A small nonpolar patch ringed by charges poses a double problem: a binder must shield the greasy surface from water while accommodating the polar groups around it. The site on this phosphoesterase from a Bacillota bacterium was of that kind, with proline, phenylalanine, alanine and valine lying among acidic side chains and a lysine.

Target sequence: MHYTIGVISDTHGLLRPEIFSIFAKVDLIIHAGDIGRPEVLSDLEAVAPIKAVLGNVDSRYDFPRVKLAETVDVMGRRIYVIHNRHQFTANPASQKIDLVIFGHSHQPYHERENGILYFNPGSAGPRRFSYPIAVGMITLTDESIEAKHIYLKD

Starting design, an 89-residue helical minibinder: SKRLEEAYEAFQEFAKIAREAERAHRRGERDLSGYYRKLFKYAEEFGWLYYLLLKLARRLGDKEVIREAEEKVREVDAEEEREERRRRR

Modelled complex:
Amino acid sequence: MHYTIGVISDTHGLLRPEIFSIFAKVDLIIHAGDIGRPEVLSDLEAVAPIKAVLGNVDSRYDFPRVKLAETVDVMGRRIYVIHNRHQFTANPASQKIDLVIFGHSHQPYHERENGILYFNPGSAGPRRFSYPIAVGMITLTDESIEAKHIYLKD
Amino acid sequence: SKRLEEAYEAFQEFAKIAREAERAHRRGERDLSGYYRKLFKYAEEFGWLYYLLLKLARRLGDKEVIREAEEKVREVDAEEEREERRRRR
């Protein structure tokens, strides 16, 4: 049994067309902030249910129902989503968090720290410096959490 | 591309119709066949849209459409697998 999550961040109002087919099979989409425009969320929601958090460029006026952080419980795993991971002040272990999804830096990140997986999908928005354009794919099974980056051409 | 742009335009129309179908369902409309007919037409052009059609059909509980979409998804999966093997080696 699998559960798949499409992970996207730092779109800054741009949705590249290939993202829709890349995420076509996912069960859930998580947007880790700096969404840019409400249409990014509504377009992604046509592909799968979506959870999103506010980033630095996202006003509450444009995103009145989007929180600064989210917790998603799926397949016995607890996923914490926050745009800037350094603004999370609570101890993730004491909250039984298995996975932290974040953005902000525009740099892909995939490391396990103190038993918790930290994942940044990179930026799917306009190219910034020499950073890659990327999204993430997370696969949950009864036994494992697997996360990978999917790099886009630009 | 031009092909990518065409797929995106088809997706936008597909998504609009899917949202309309969901709203009609929430209002209690029982016959959604007109919406599904249009959605199937877009998915015939861009096979990955069958995955989205299947997700919609499951949310709306239309068992006949679910079965049809599952068959199409299997066909799309099989075609992708054949193309992947062709690219290997």
């Amino acid at each position: 049994m699998h559960y798949t999550i499409g992970v996207i961040s730092d779109t800054h109002g741009l949705l590249r067309p290939e993202i829709f087919s890349i995420f076509a099979k996912v069960d859930l989409i998580i947007h880790a902030g700096d969404i840019g425009r409400p249409e990014v969320l509504s377009d992604l929601e046509a592909v799968a249910p979506i959870k999103a958090v506010l980033g630095n460029v996202d006003s509450r006026y444009d995103f009145p129902r989007v929180k600064l952080a989210e917790t998603v419980d799926v397949m016995g795993r607890r996923i914490y989503v926050i745009h800037n991971r350094h603004q999370f002040t609570a101890n993730p272990a004491s909250q039984k968090i298995d996975l932290v999804i974040f953005g902000h830096s525009h740099q892909p990140y995939h490391e396990r720290e103190n038993g918790i997986l930290y994942f940044n999908p990179g930026s799917a928005g306009p190219r910034r410096f020499s950073y890659p354009i990327a999204v993430g794919m997370i696969t949950l099974t009864d036994e494992s959490i697997e996360a990978k980056h999917i790099y886009l051409k630009d | 591309s031009k092909r990518l742009e065409e797929a995106y335009e088809a997706f936008q129309e597909f998504a609009k119709i899917a949202r309309e179908a969901e709203r009609a369902h929430r209002r209690g409309e029982r016959d959604l066949s007109g919406y599904y007919r249009k959605l199937f037409k877009y998915a015939e052009e861009f096979g990955w849209l069958y995955y989205l059609l299947l997700k919609l059909a499951r949310r709306l509980g239309d068992k006949e459409v679910i079965r049809e979409a599952e068959e199409k998804v299997r066909e799309v999966d099989a075609e992708e697998e054949r193309e992947e093997r062709r690219r290997r080696r």

All structures and binding effects described here, however believable, were computed rather than measured. A script chose the mutations, applying each set to the best design so far.

## Mutant 1: W48F

W48F was inferior to the starting design by the score. Trp48, on binder helix 3, lay against target Phe20, Ser21 and Ala24. The smaller phenylalanine no longer reached Ala24, a loss that apparently outweighed a new hydrogen bond between binder Tyr8 and target Asp43.

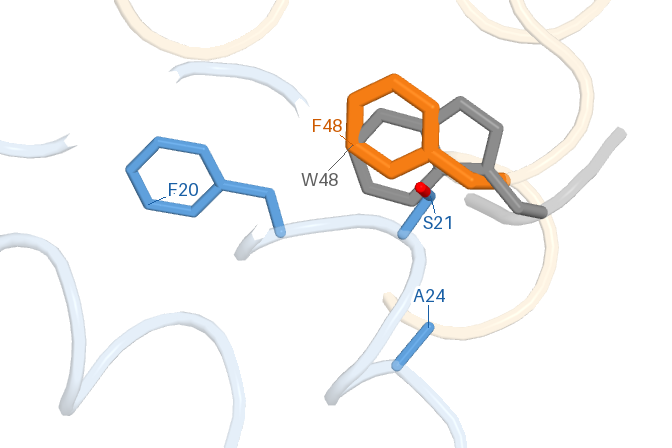
W48F beside target Phe20, Ser21 and Ala24, with the old side chain gray, the new one orange and target residues blue. The close-ups each come from a single predicted structure, whose polar contacts are dashed; the text goes by what most predictions agree on, which may be fewer bonds.

## Mutant 2: A15M and K55R

Together, A15M and K55R proved inferior. Lys55, on binder helix 3, hydrogen-bonded to the backbone of target Ala24, Val26 and Val47. Arginine kept those bonds, and Met15 on helix 1 pressed against target Ala46, which alanine had only grazed. However, binder Phe11 lost its packing with target Ala46 and Val47, and binder Leu52 with target Ala24, suggesting that added bulk displaced useful neighbours.

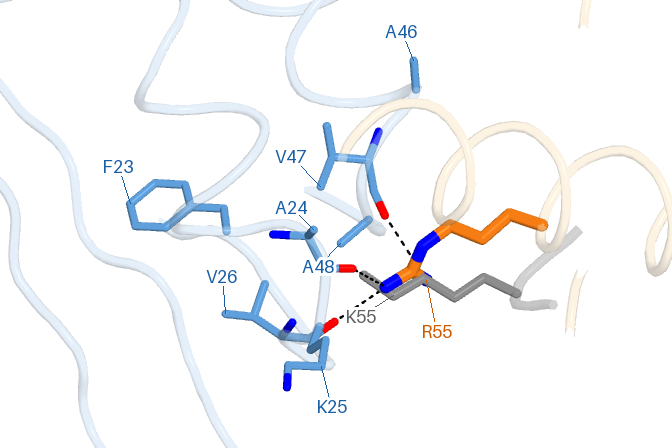
K55R with the target stretches Phe23 to Val26 and Ala46 to Ala48.

## Mutant 3: E84R

The score was essentially unchanged by E84R. Neither side chain at this helix 4 position made lasting contact with the target, which probably explains why reversing the charge mattered so little.

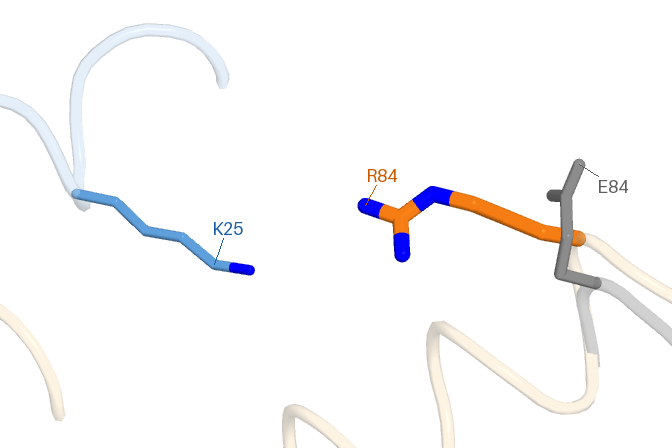
E84R with target Lys25.

## Mutant 4: Y8L

Y8L came out level with the starting design. On helix 1, leucine covered target Pro17 and Phe20 as tyrosine had, although binder Leu4 slipped off Pro17. An aromatic ring therefore seemed dispensable here.

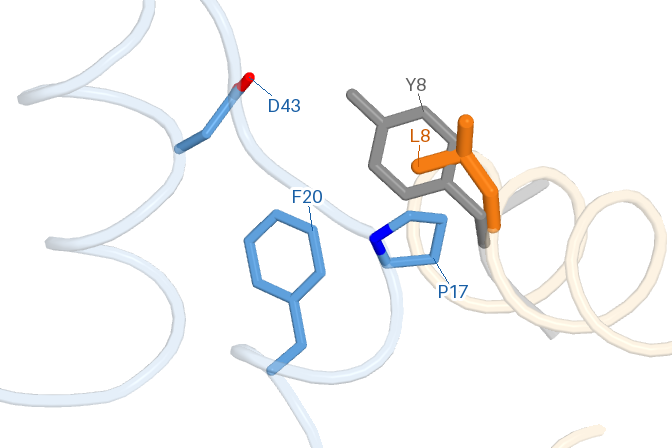
Y8L with target Pro17, Phe20 and Asp43.

## Mutant 5: Y8I and K55V

The mutant combining Y8I and K55V was far inferior by the score. It could not be placed reliably on the target, so its contacts were unknown. Valine's side chain cannot donate lysine's hydrogen bonds to the target backbone, a plausible cause, but isoleucine may also have fitted poorly against target Pro17 and Phe20.

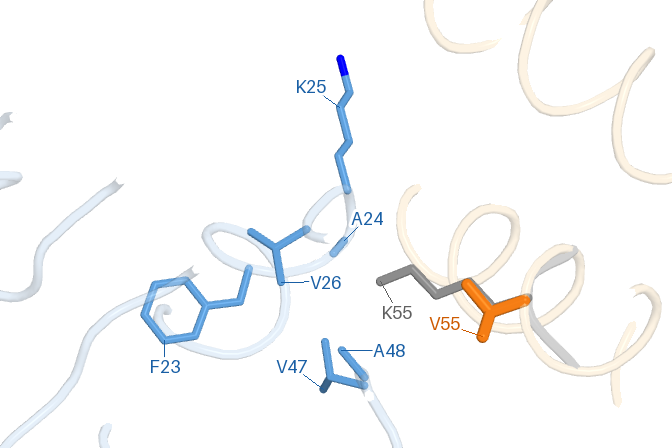
K55V laid onto the earlier design's pose, with target residues including Ala24, Val26 and Val47.

## Mutant 6: A78P

A78P gave an inferior design. Neither residue steadily touched the target, but proline lacks the amide hydrogen that a helix needs and may have distorted helix 4. Elsewhere, binder Leu4 lost its packing against target Glu18, while binder Tyr8 gained a hydrogen bond to target Asp43.

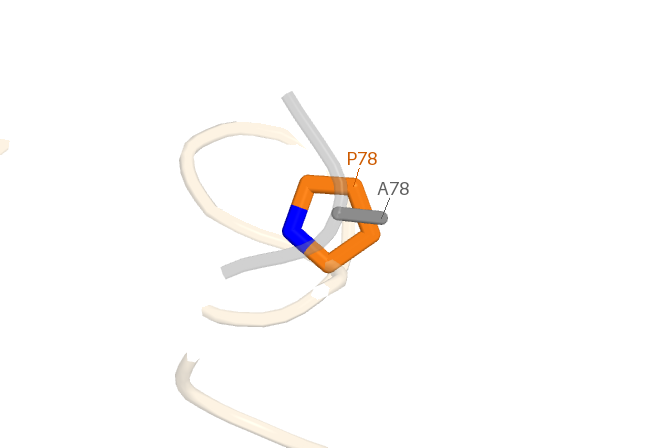
A78P, with no target residue near enough to draw.

## Mutant 7: L52M

By the score, L52M was inferior. Leu52 on helix 3 sat against target Ala24 and Val47, whereas methionine shifted to Ala46 and Val47. As in the first mutant, leaving Ala24 less covered may have been the cost.

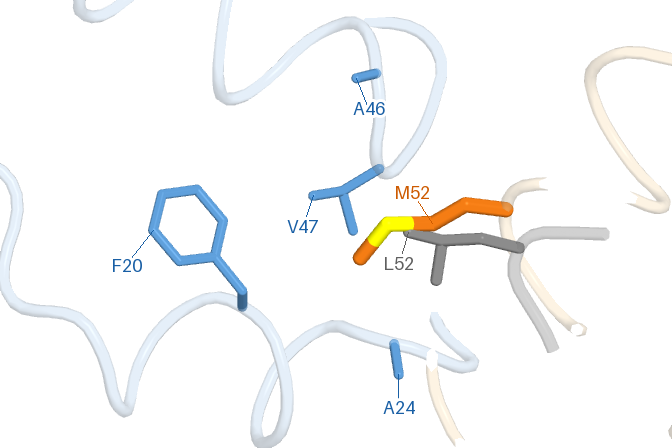
L52M with target Phe20, Ala24, Ala46 and Val47.

## Mutant 8: Y8M and K55N

Pairing Y8M with K55N produced a far inferior mutant. No trustworthy arrangement of the complex emerged. Asparagine can donate hydrogen bonds but may have been too short to reach the target backbone. Both mutants lacking a long, positive side chain at binder position 55 fared very poorly, although each also altered position 8.

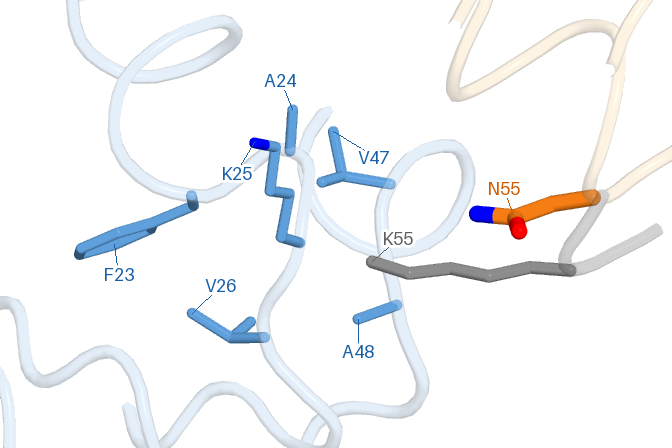
K55N with target residues including Ala24, Val26 and Val47.

## Mutant 9: D77N

D77N made no appreciable difference to the score. Asp77 on helix 4 formed a salt bridge with target Lys25, which neutral asparagine only brushed. Binder Glu80 kept its own bridge to that lysine and perhaps sufficed.

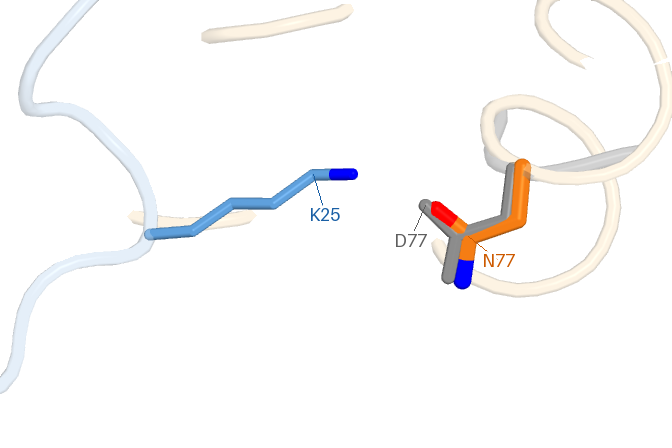
D77N beside target Lys25.

## Mutant 10: W48F and L52V

With W48F and L52V, the design was on a par with the start. Binder Val52 only skimmed target Ala24, Ala46 and Val47, but binder Phe48 now retained all of tryptophan's partners, including Ala24. Since W48F alone had been inferior, valine appeared to compensate, perhaps by letting the smaller ring settle closer.

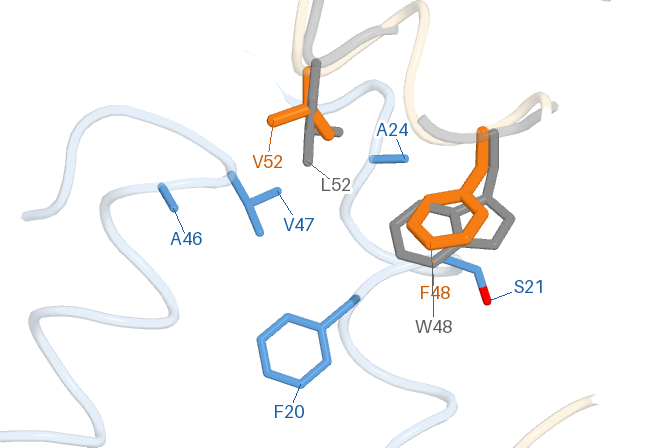
W48F and L52V with target Phe20, Ser21, Ala24, Ala46 and Val47.

## Mutant 11: Y8A and F11M

Y8A plus F11M was inferior by the score, and the starting design remained the best so far. On helix 1, Tyr8 had covered target Pro17 and Phe20, while Phe11 had covered target Phe20, Ala46 and Val47. The mutant's placement was uncertain. Removing both rings probably sacrificed too much nonpolar surface, though neither mutation could be blamed individually.

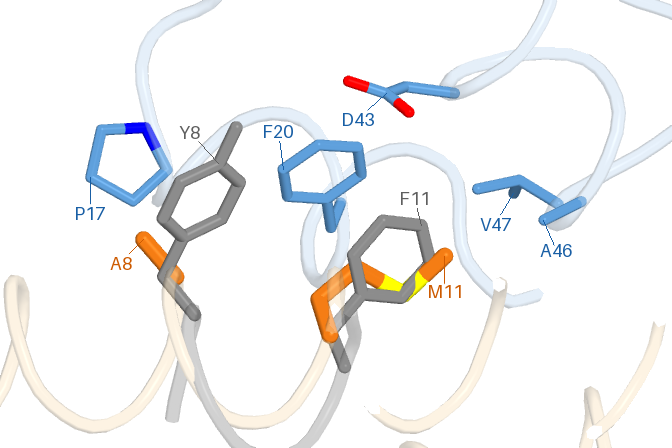
Y8A and F11M with target Pro17, Phe20, Asp43, Ala46 and Val47.

## Mutant 12: Q12M

Q12M was superior by the score and was carried forward. Gln12 on helix 1 had no persistent target partner, whereas methionine lightly touched target Asp43. Its flexible, nonpolar chain may have extended the surface beside binder Tyr8 and Phe11, but so faint a contact was at most a partial explanation.

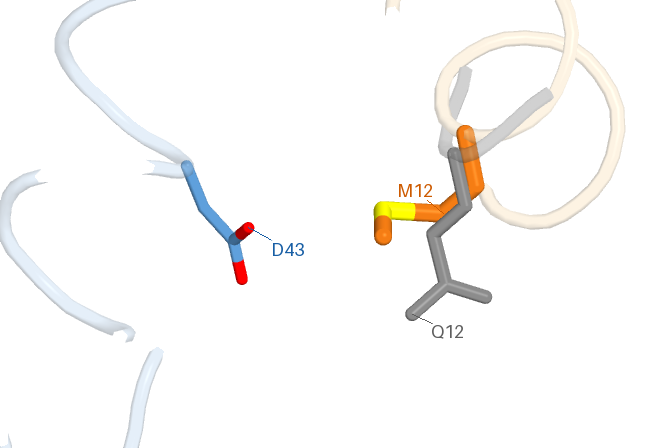
Q12M beside target Asp43.

## Mutant 13: E5M and L52V

Added to the Q12M design, E5M and L52V were far superior by the score, and both were kept. On helix 1, Met5 just reached target Pro17, where glutamate had made no stable contact. Binder Val52 rested on target Ala24 but gave up leucine's packing against Val47.

Methionine suits a proline ring better than a carboxylate does, and the shorter valine may have eased the helices' approach. These modest contact changes did not account for the size of the gain, and neither mutation was tested alone.

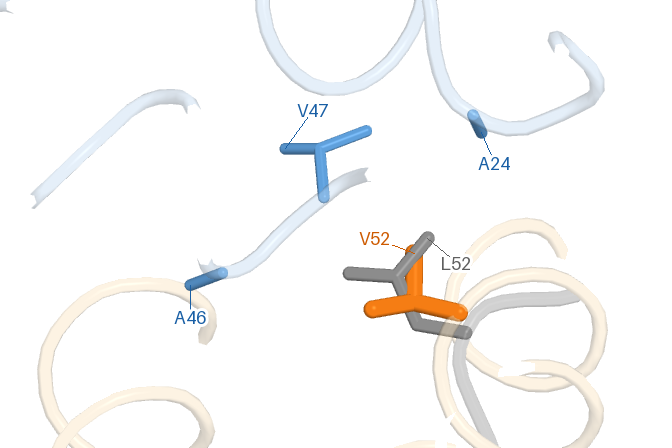
L52V with target Ala24, Ala46 and Val47.

## Mutant 14: I17V

I17V roughly tied with the best design so far, mutant 13, and was not retained. Trimming one carbon from this helix 1 residue was tolerated, presumably because neither version engaged the target.

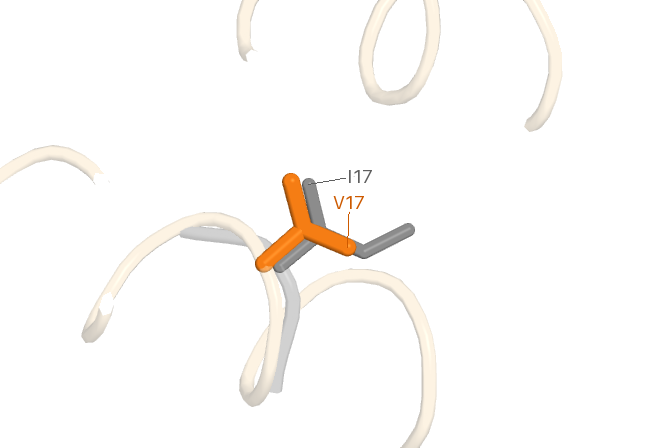
I17V, with no target residue within drawing range.

## Mutant 15: E20A and L49I

The combination of E20A and L49I was superior to mutant 13 and became the best design so far. Neither binder position, on helices 1 and 3 respectively, held a target contact before or after, but binder Met5 now packed against target Pro17. The effect may have been indirect: alanine favors helices, and isoleucine could have adjusted the packing between them. Their separate contributions remained unknown.

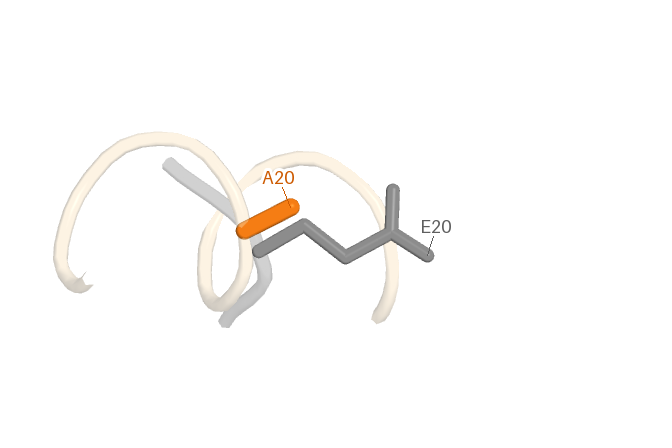
E20A, with no target residue close enough to show.

## Mutant 16: R19F

R19F scored about the same as mutant 15 and was set aside. Arg19 on helix 1 had grazed target Ser42 and Ala46, whereas phenylalanine lay against Ala46. Closer packing at this apparent edge of the site brought no predicted benefit.

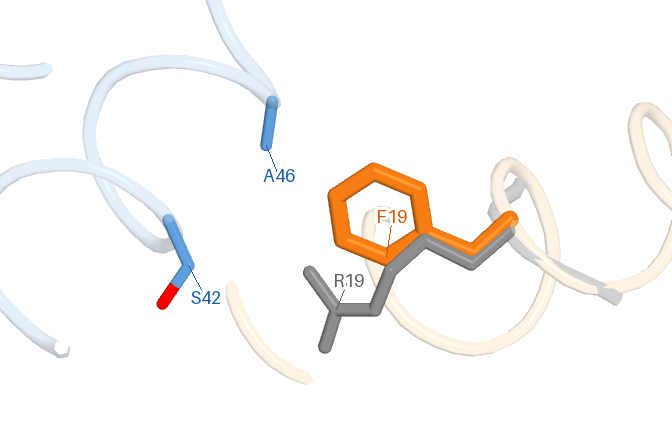
R19F with target Ser42 and Ala46.

## What the predictions favored

The best design overall was mutant 15, carrying E5M, Q12M, E20A, L49I and L52V. It was far superior to the start by the score, and its interface was modelled with confidence.

Final sequence: SKRLMEAYEAFMEFAKIARAAERAHRRGERDLSGYYRKLFKYAEEFGWIYYVLLKLARRLGDKEVIREAEEKVREVDAEEEREERRRRR

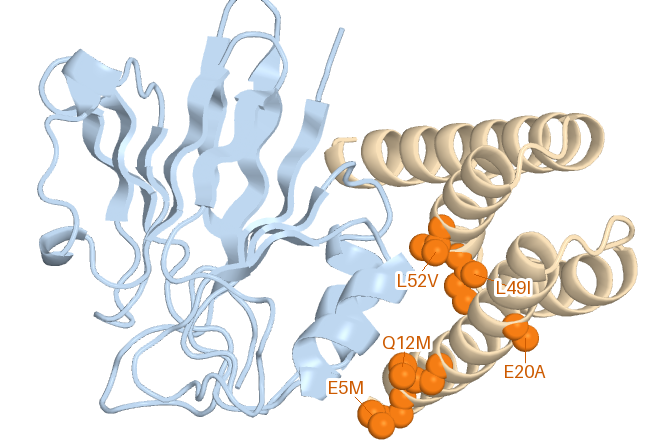
The final complex, with the target pale blue, the binder pale orange and side chains that differ from the start as orange spheres.

The predictions favored a broad nonpolar face on binder helix 1. Leu4, Met5 and Tyr8 gathered around target Pro17; binder Phe11 spanned target Phe20, Ala46 and Val47; and binder Met12 leaned on target Asp43. Leucine served as well as tyrosine at position 8.

On helix 3, they favored aromatic Trp48 and Tyr51 with a compact Val52, all surrounding target Ala24. Binder position 55 appeared to need a long hydrogen-bond donor, such as lysine, for the backbone of target Ala24, Val26 and Val47. On helix 4, acidic Asp77 and Glu80 paired with target Lys25, although the charge at position 77 was expendable.

The predictions disfavored proline within helix 4, removal of both rings at binder positions 8 and 11, the mutants with short side chains at position 55, and changes that pulled packing away from target Ala24 without compensation.